# A nanobody interface with ribosomal protein bS6c

The starting design was a 118-residue nanobody (VHH) directed at small ribosomal subunit protein bS6c from Eustigmatophyceae.

Starting design: QVQLQESGGGLVQAGGSLRLSCTTSGFTSSIFFLSWFRQAPGEEREFVGRILVESGKTRYADSVKGRFTISRDNAKNTFYLQMNSLKTEDTAVYYCAALRYYSARTYWGQGTQVTVSS

Target: MKNSLSRYESLLIFSSDYSPKQLRFLGYYYAKTLREWGASKIHVRYRGKRSLSYNIKGAKIGDYIELRFNLLPSNLSLYQSLIKLDNHALRSFTRKKTTNIKFVSL

Structure prediction before any mutation:
Amino acid sequence: MKNSLSRYESLLIFSSDYSPKQLRFLGYYYAKTLREWGASKIHVRYRGKRSLSYNIKGAKIGDYIELRFNLLPSNLSLYQSLIKLDNHALRSFTRKKTTNIKFVSL
Amino acid sequence: QVQLQESGGGLVQAGGSLRLSCTTSGFTSSIFFLSWFRQAPGEEREFVGRILVESGKTRYADSVKGRFTISRDNAKNTFYLQMNSLKTEDTAVYYCAALRYYSARTYWGQGTQVTVSS
């Protein structure tokens, strides 16, 4: 049975309705909720407005928030369910990162 | 503590209209947004729409766009969901929910039943 944390990157795309202050609060909200579910090494990056680059006609501009965090894989569904239920984000993309870098002893 | 209370639900004929209310109390001055959700028996809770409190900007689920409108009263303690052209598939318990700035939790009301008969 596997109980180790995995590293995730999650990209959230919001409509242009949100001010920079509101986007900062959304980043805080998700980070704090993840911490309550046992996440660690949580980093939030606000990427600014960007065009969507996927194959849907009528490309859209959105505000991008990137979260990086360690989380038990069994708890990732809680995060994904929150994003779906909240419906704050227009799109979300979450992927697991492969960690292959060894610690250097001091 | 923020409290939310829905009201205005009831029985209505298909094609009719209802207006739901969500009355807010407690520390409501910092509400970031207010959302409406609905849930039919045996189904997952479904997003209906939300309003950003400071700007008044709204967003709606595709299933209700053009039929439902969210608004706020002048006193800013009551939010409305105006539901027009109701369909039987709109039958559900409707909930309002709010997120405050710097809160780690969403506040939920207890729900109000809407039943649309054909």

All structures and effects on binding were computationally predicted, not measured. Numbering is sequential along each chain and follows no antibody scheme.

In CDR1, F32 rested on target Y18, Q22 and L26, and F33 on target H88. CDR2 met the target loops bearing D17, Y18 and N87, while CDR3 lay along the target's helical surface from Q22 to K32. From the framework, F37 and R45 contacted target L85, F47 met target N87, and E44 formed a salt bridge with target K84.

## CDR2 and the aromatic residues of CDR3

Trial 1 made the mutation L52->I, at a leucine lying against target D17 and Y18. Modelled in the complex, the variant seemed no different as a binder, and the starting design remained the current lead. Isoleucine kept both contacts, suggesting that either isomer fitted, although binder R45 lost contact with target L85.

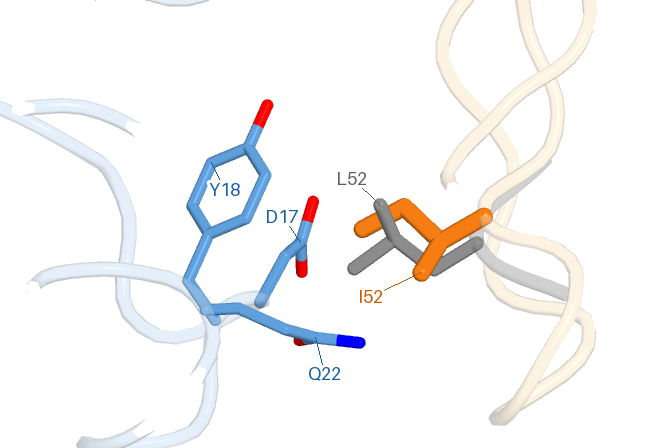
L52->I beside target D17, Y18 and Q22, with the old side chain gray, the new one orange and target residues blue. Dashes in these pictures mark polar contacts in a single prediction; the text counts only contacts that most of the models share.

Trial 2 introduced R59->L, replacing an arginine hydrogen-bonded to both the backbone and side chain of target N87. Predicted binding came out weaker than for the current lead. No reliable pose emerged, but a leucine side chain cannot form those bonds, which may explain the loss.

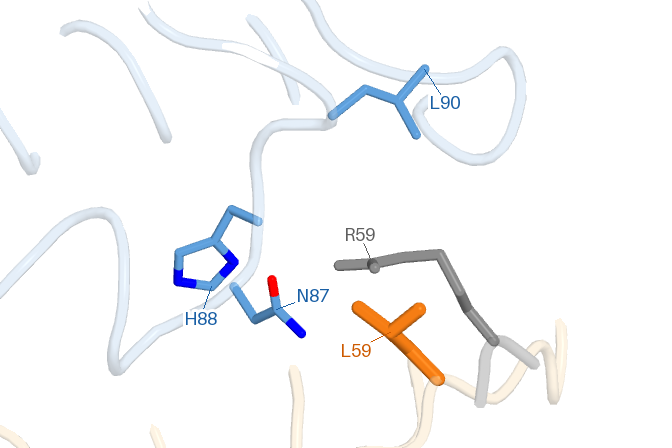
R59->L with target N87, H88 and L90.

Trial 3, R59->T, exchanged the same partner of target N87 for a small polar residue. The computed result was a loss of binding. The geometry was uncertain; threonine can form hydrogen bonds, but was probably too short to reproduce those of arginine.

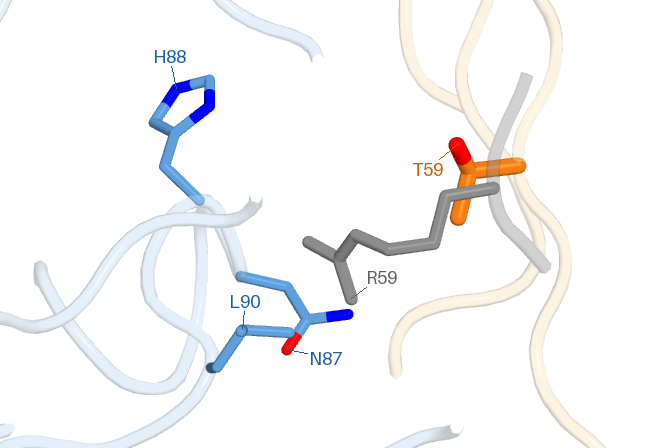
R59->T with target N87, H88 and L90.

Trial 4 combined K57->R/Y101->F. The lysine had touched target D17, while the tyrosine lay against target Q22 and F25 and hydrogen-bonded to the former. Predicted affinity moved downward, and the binder could not be placed with confidence. Either the bulkier cation or the missing hydroxyl could have been responsible.

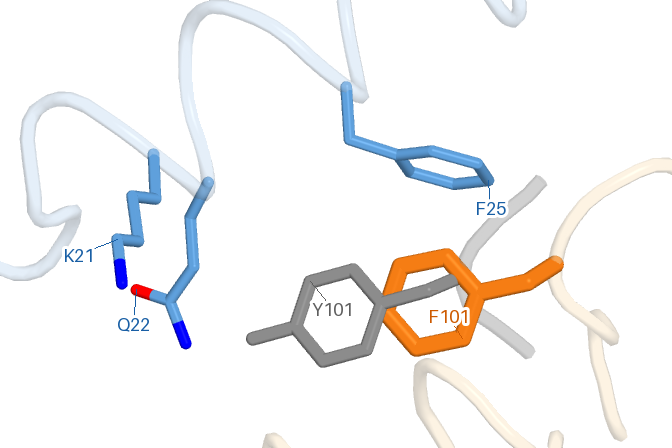
Y101->F with target K21, Q22 and F25.

Trial 5, R59->Y, put an aromatic ring in place of the arginine bonded to target N87. This variant was predicted to bind worse. Its contacts were unresolved, but tyrosine, like leucine and threonine, presumably lacked the necessary combination of flexible reach and hydrogen-bond donors.

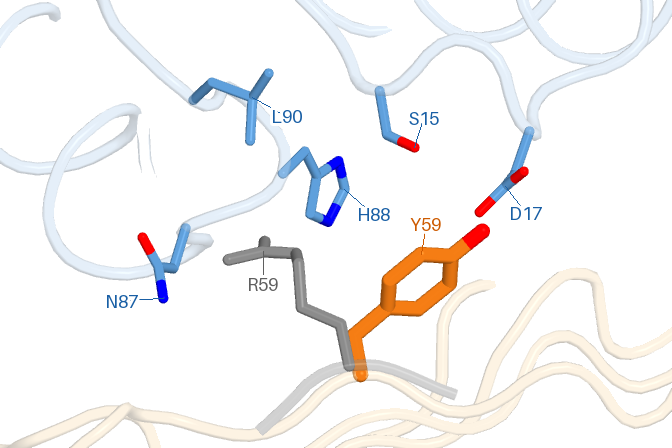
R59->Y with target S15, D17, N87, H88 and L90.

## Around the rim of the interface

Trial 6, Y102->G, removed a CDR3 ring that rested on target F25 and Y28. Modelled affinity held steady, and the mutation was not kept. Glycine only grazed target F25, so the ring's packing apparently contributed little overall.

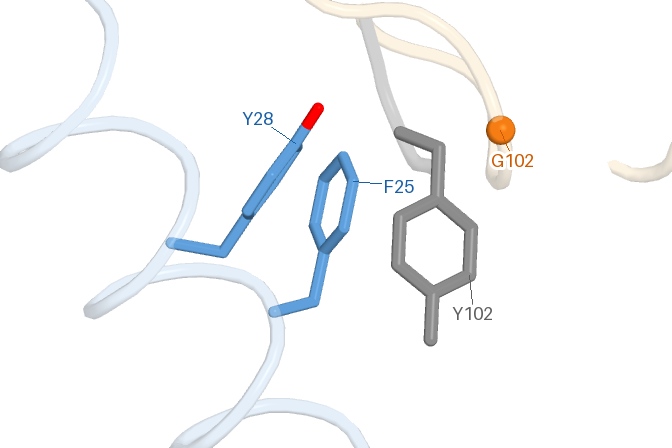
Y102->G with target F25 and Y28.

Trial 7 made S30->D, at a CDR1 serine with no persistent target contact. The modelled variant seemed equivalent to the current lead, which stayed in place. Aspartate found no steady partner either, probably leaving its charge in solvent.

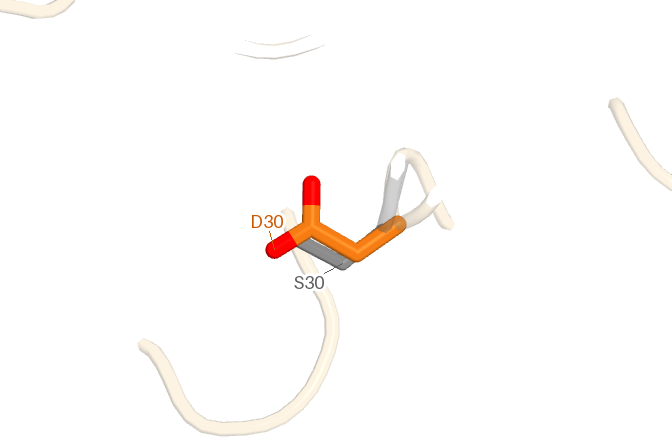
S30->D, with no target residue near enough to draw.

Trial 8, K57->Y, replaced the lysine lying against target D17. Binding came out weaker in the prediction, with no dependable pose. A neutral ring may have suited this acidic neighbour less well than a flexible amine did.

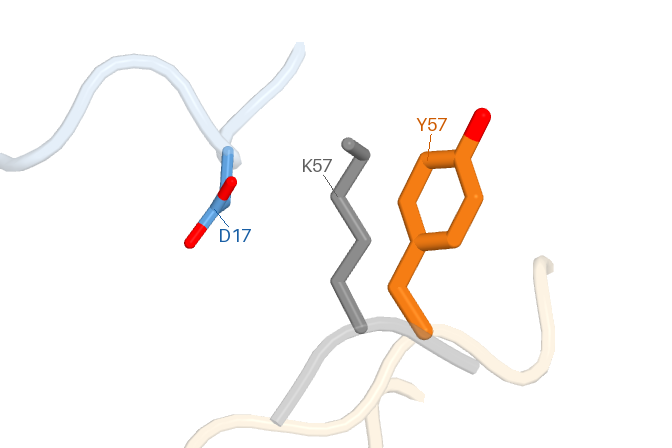
K57->Y with target D17.

Trial 9, S103->T, added a methyl group to a CDR3 serine that only brushed target Y29. The result was an improvement in predicted binding, and the variant became the current lead. Threonine itself scarcely reached target K32, but binder A104 gained contact with target F25, while binder Y101 lost its hydrogen bond and packing with target Q22. The branched side chain may have acted by shifting the loop.

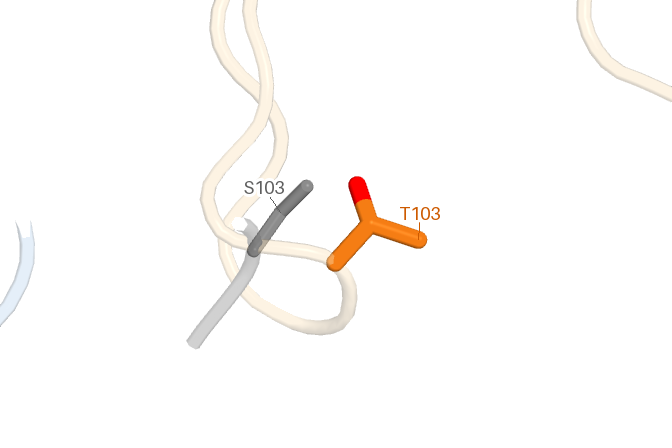
S103->T, with no target residue near enough to draw.

## Facing the target's D17 loop and Y29 helix

Trial 10 paired R50->D/L99->I. The arginine had formed a salt bridge with target D17 and a hydrogen bond with target Y18, and the leucine sat against target F25 and Y29. Computed affinity moved sharply downward. No trustworthy pose was obtained; repulsion between the new aspartate and target D17 was plausible, but the two mutations were not separated.

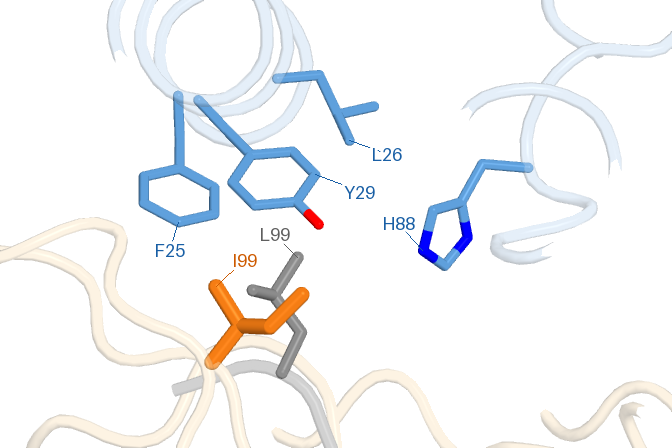
L99->I with target F25, L26, Y29 and H88.

Trial 11, E54->N/K57->Y, altered a glutamate that lightly touched target Q22 and the lysine beside target D17. This variant was predicted to bind far worse, and its placement was uncertain. The tyrosine had been unfavourable alone in the starting design and probably contributed, but the asparagine's share was unknown.

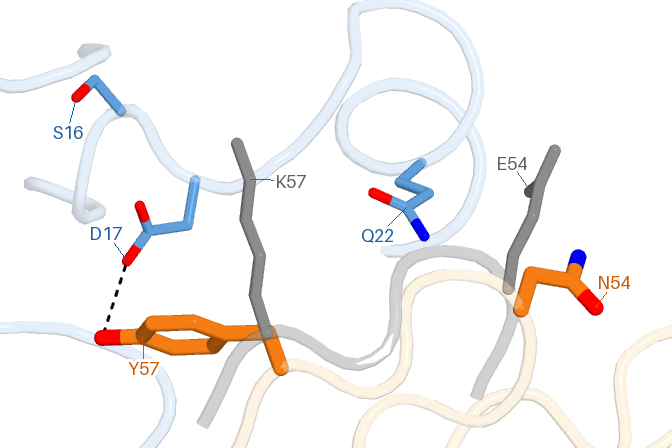
E54->N/K57->Y with target S16, D17 and Q22.

Trial 12, L99->F, enlarged the side chain against target F25 and Y29. Predicted affinity fell steeply. Without a reliable structure the cause remained conjectural, but a rigid ring may have been hard to accommodate beside the target's own aromatics.

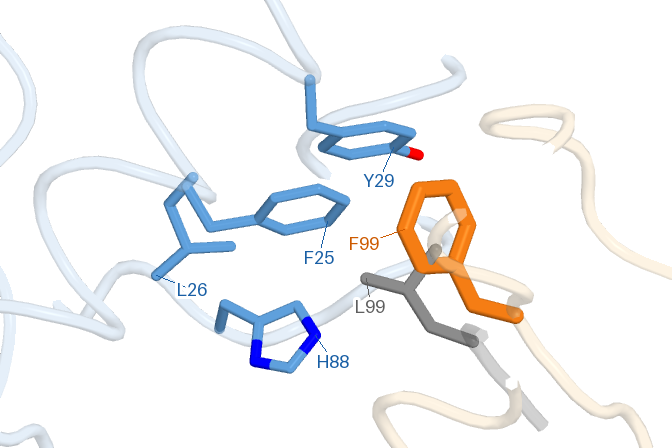
L99->F with target F25, L26, Y29 and H88.

Trial 13, L99->R, put a charge at the same contact with target F25 and Y29. In the modelled complex it seemed neither stronger nor weaker, and it was not carried forward. Arginine retained both contacts, hydrogen-bonded to target Y29 and formed a salt bridge with target D86. Losses elsewhere may have offset these gains: binder A104 left target F25, binder T106 lost its hydrogen bond to target Y29, and binder W108 left target L85.

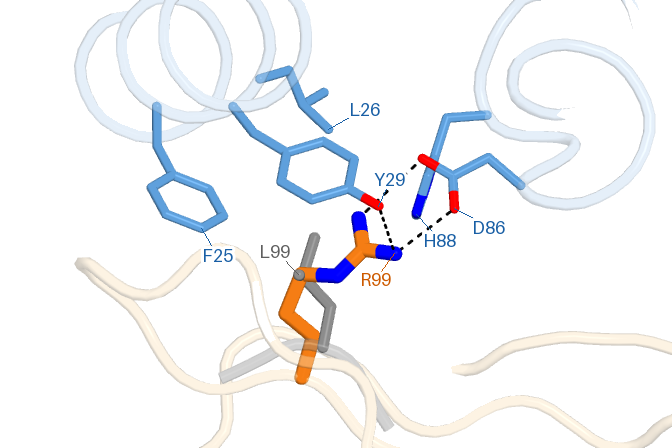
L99->R with target F25, L26, Y29, D86 and H88.

Trial 14, R50->S, removed the arginine bonded to target D17 and Y18. Predicted binding came out about equal to that of the current lead, which was retained. Serine made no lasting contact, but binder K57 formed a salt bridge with target D17 and binder E54 a hydrogen bond with target Q22, suggesting that neighbours compensated.

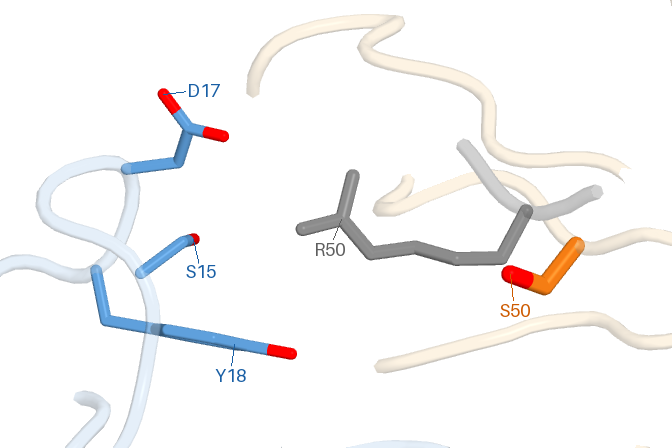
R50->S with target S15, D17 and Y18.

## Hydrophobic packing near target Y18 and H88

Trial 15, L52->W, replaced the leucine against target D17 and Y18 with an indole. The computed result was a large loss of binding. No pose was convincing, and tryptophan was probably too bulky for a site that accepted leucine or isoleucine.

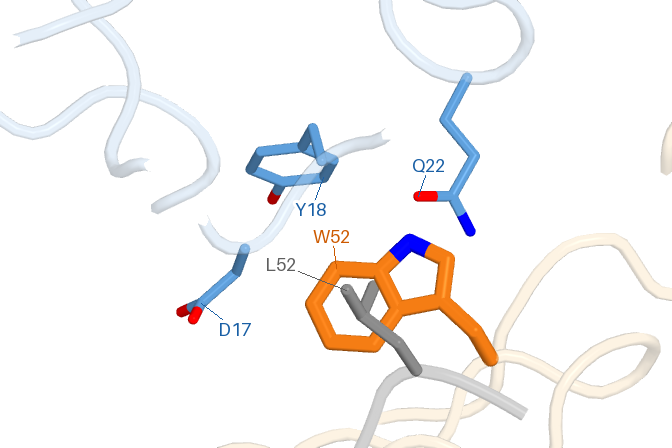
L52->W with target D17, Y18 and Q22.

Trial 16 combined L52->I/R100->L, changing that same leucine and a CDR3 arginine that skimmed target F25. Predicted affinity moved upward, and both mutations entered the current lead. The new residues kept their predecessors' contacts, while binder F37 gained packing against target D86, and binder E54 and Y101 gained hydrogen bonds to target Q22. The benefit therefore appeared indirect. L52->I alone had been neutral, but in a different background, so neither mutation could take sole credit.

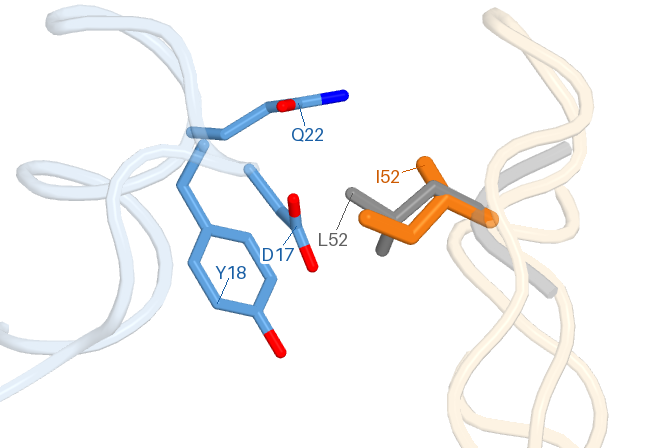
L52->I with target D17, Y18 and Q22.

Trial 17, F33->I, replaced the CDR1 ring resting on target H88. This variant was predicted to bind far better and became the current lead. Isoleucine touched both target Y18 and H88, and binder L99 also reached target H88. The smaller, branched side chain may have let the two surfaces settle closer together.

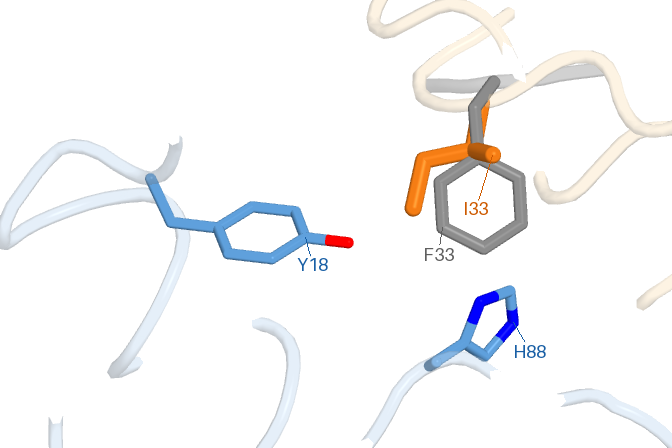
F33->I with target Y18 and H88.

## The interface as a whole

The best design was that of trial 17, carrying F33->I/L52->I/R100->L/S103->T. It was predicted to bind far better than the starting design, with a confidently modelled interface.

Final design: QVQLQESGGGLVQAGGSLRLSCTTSGFTSSIFILSWFRQAPGEEREFVGRIIVESGKTRYADSVKGRFTISRDNAKNTFYLQMNSLKTEDTAVYYCAALLYYTARTYWGQGTQVTVSS

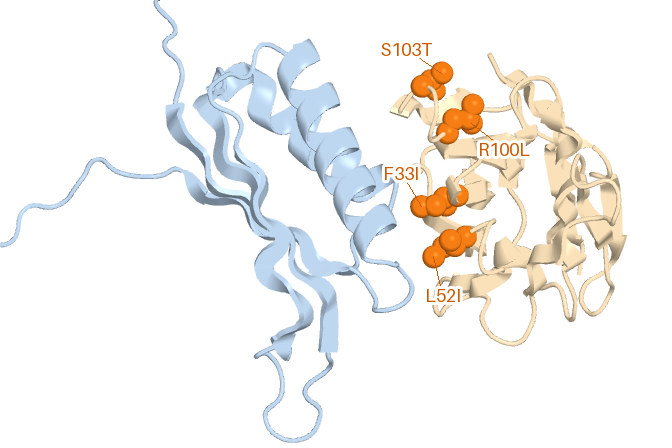
The whole final complex, with the target pale blue, the binder pale orange and side chains that differ from the start as orange spheres.

The predictions favoured a hydrophobic centre over target Y18, F25, Y29 and H88, built from binder F32 and medium-sized aliphatic residues: isoleucine at 33, isoleucine or leucine at 52, and leucine at 99, where flexible arginine was also tolerated. Threonine at binder position 103 helped despite little direct contact, as did leucine at 100 together with isoleucine at 52.

Around this centre, they favoured keeping binder R59 to hydrogen-bond with target N87, and binder K57 beside target D17. The final model also paired binder E54 and Y101 with target Q22, and held salt bridges from binder E44, R50 and R105 to target K84, D17 and E36, respectively. Binder positions 30, 50 and 102 tolerated aspartate, serine and glycine, in that order. The changes to avoid in the binder were aromatic rings at 33, 52, 57 or 99, replacement of R59 and, more tentatively, an acidic residue at 50 facing target D17.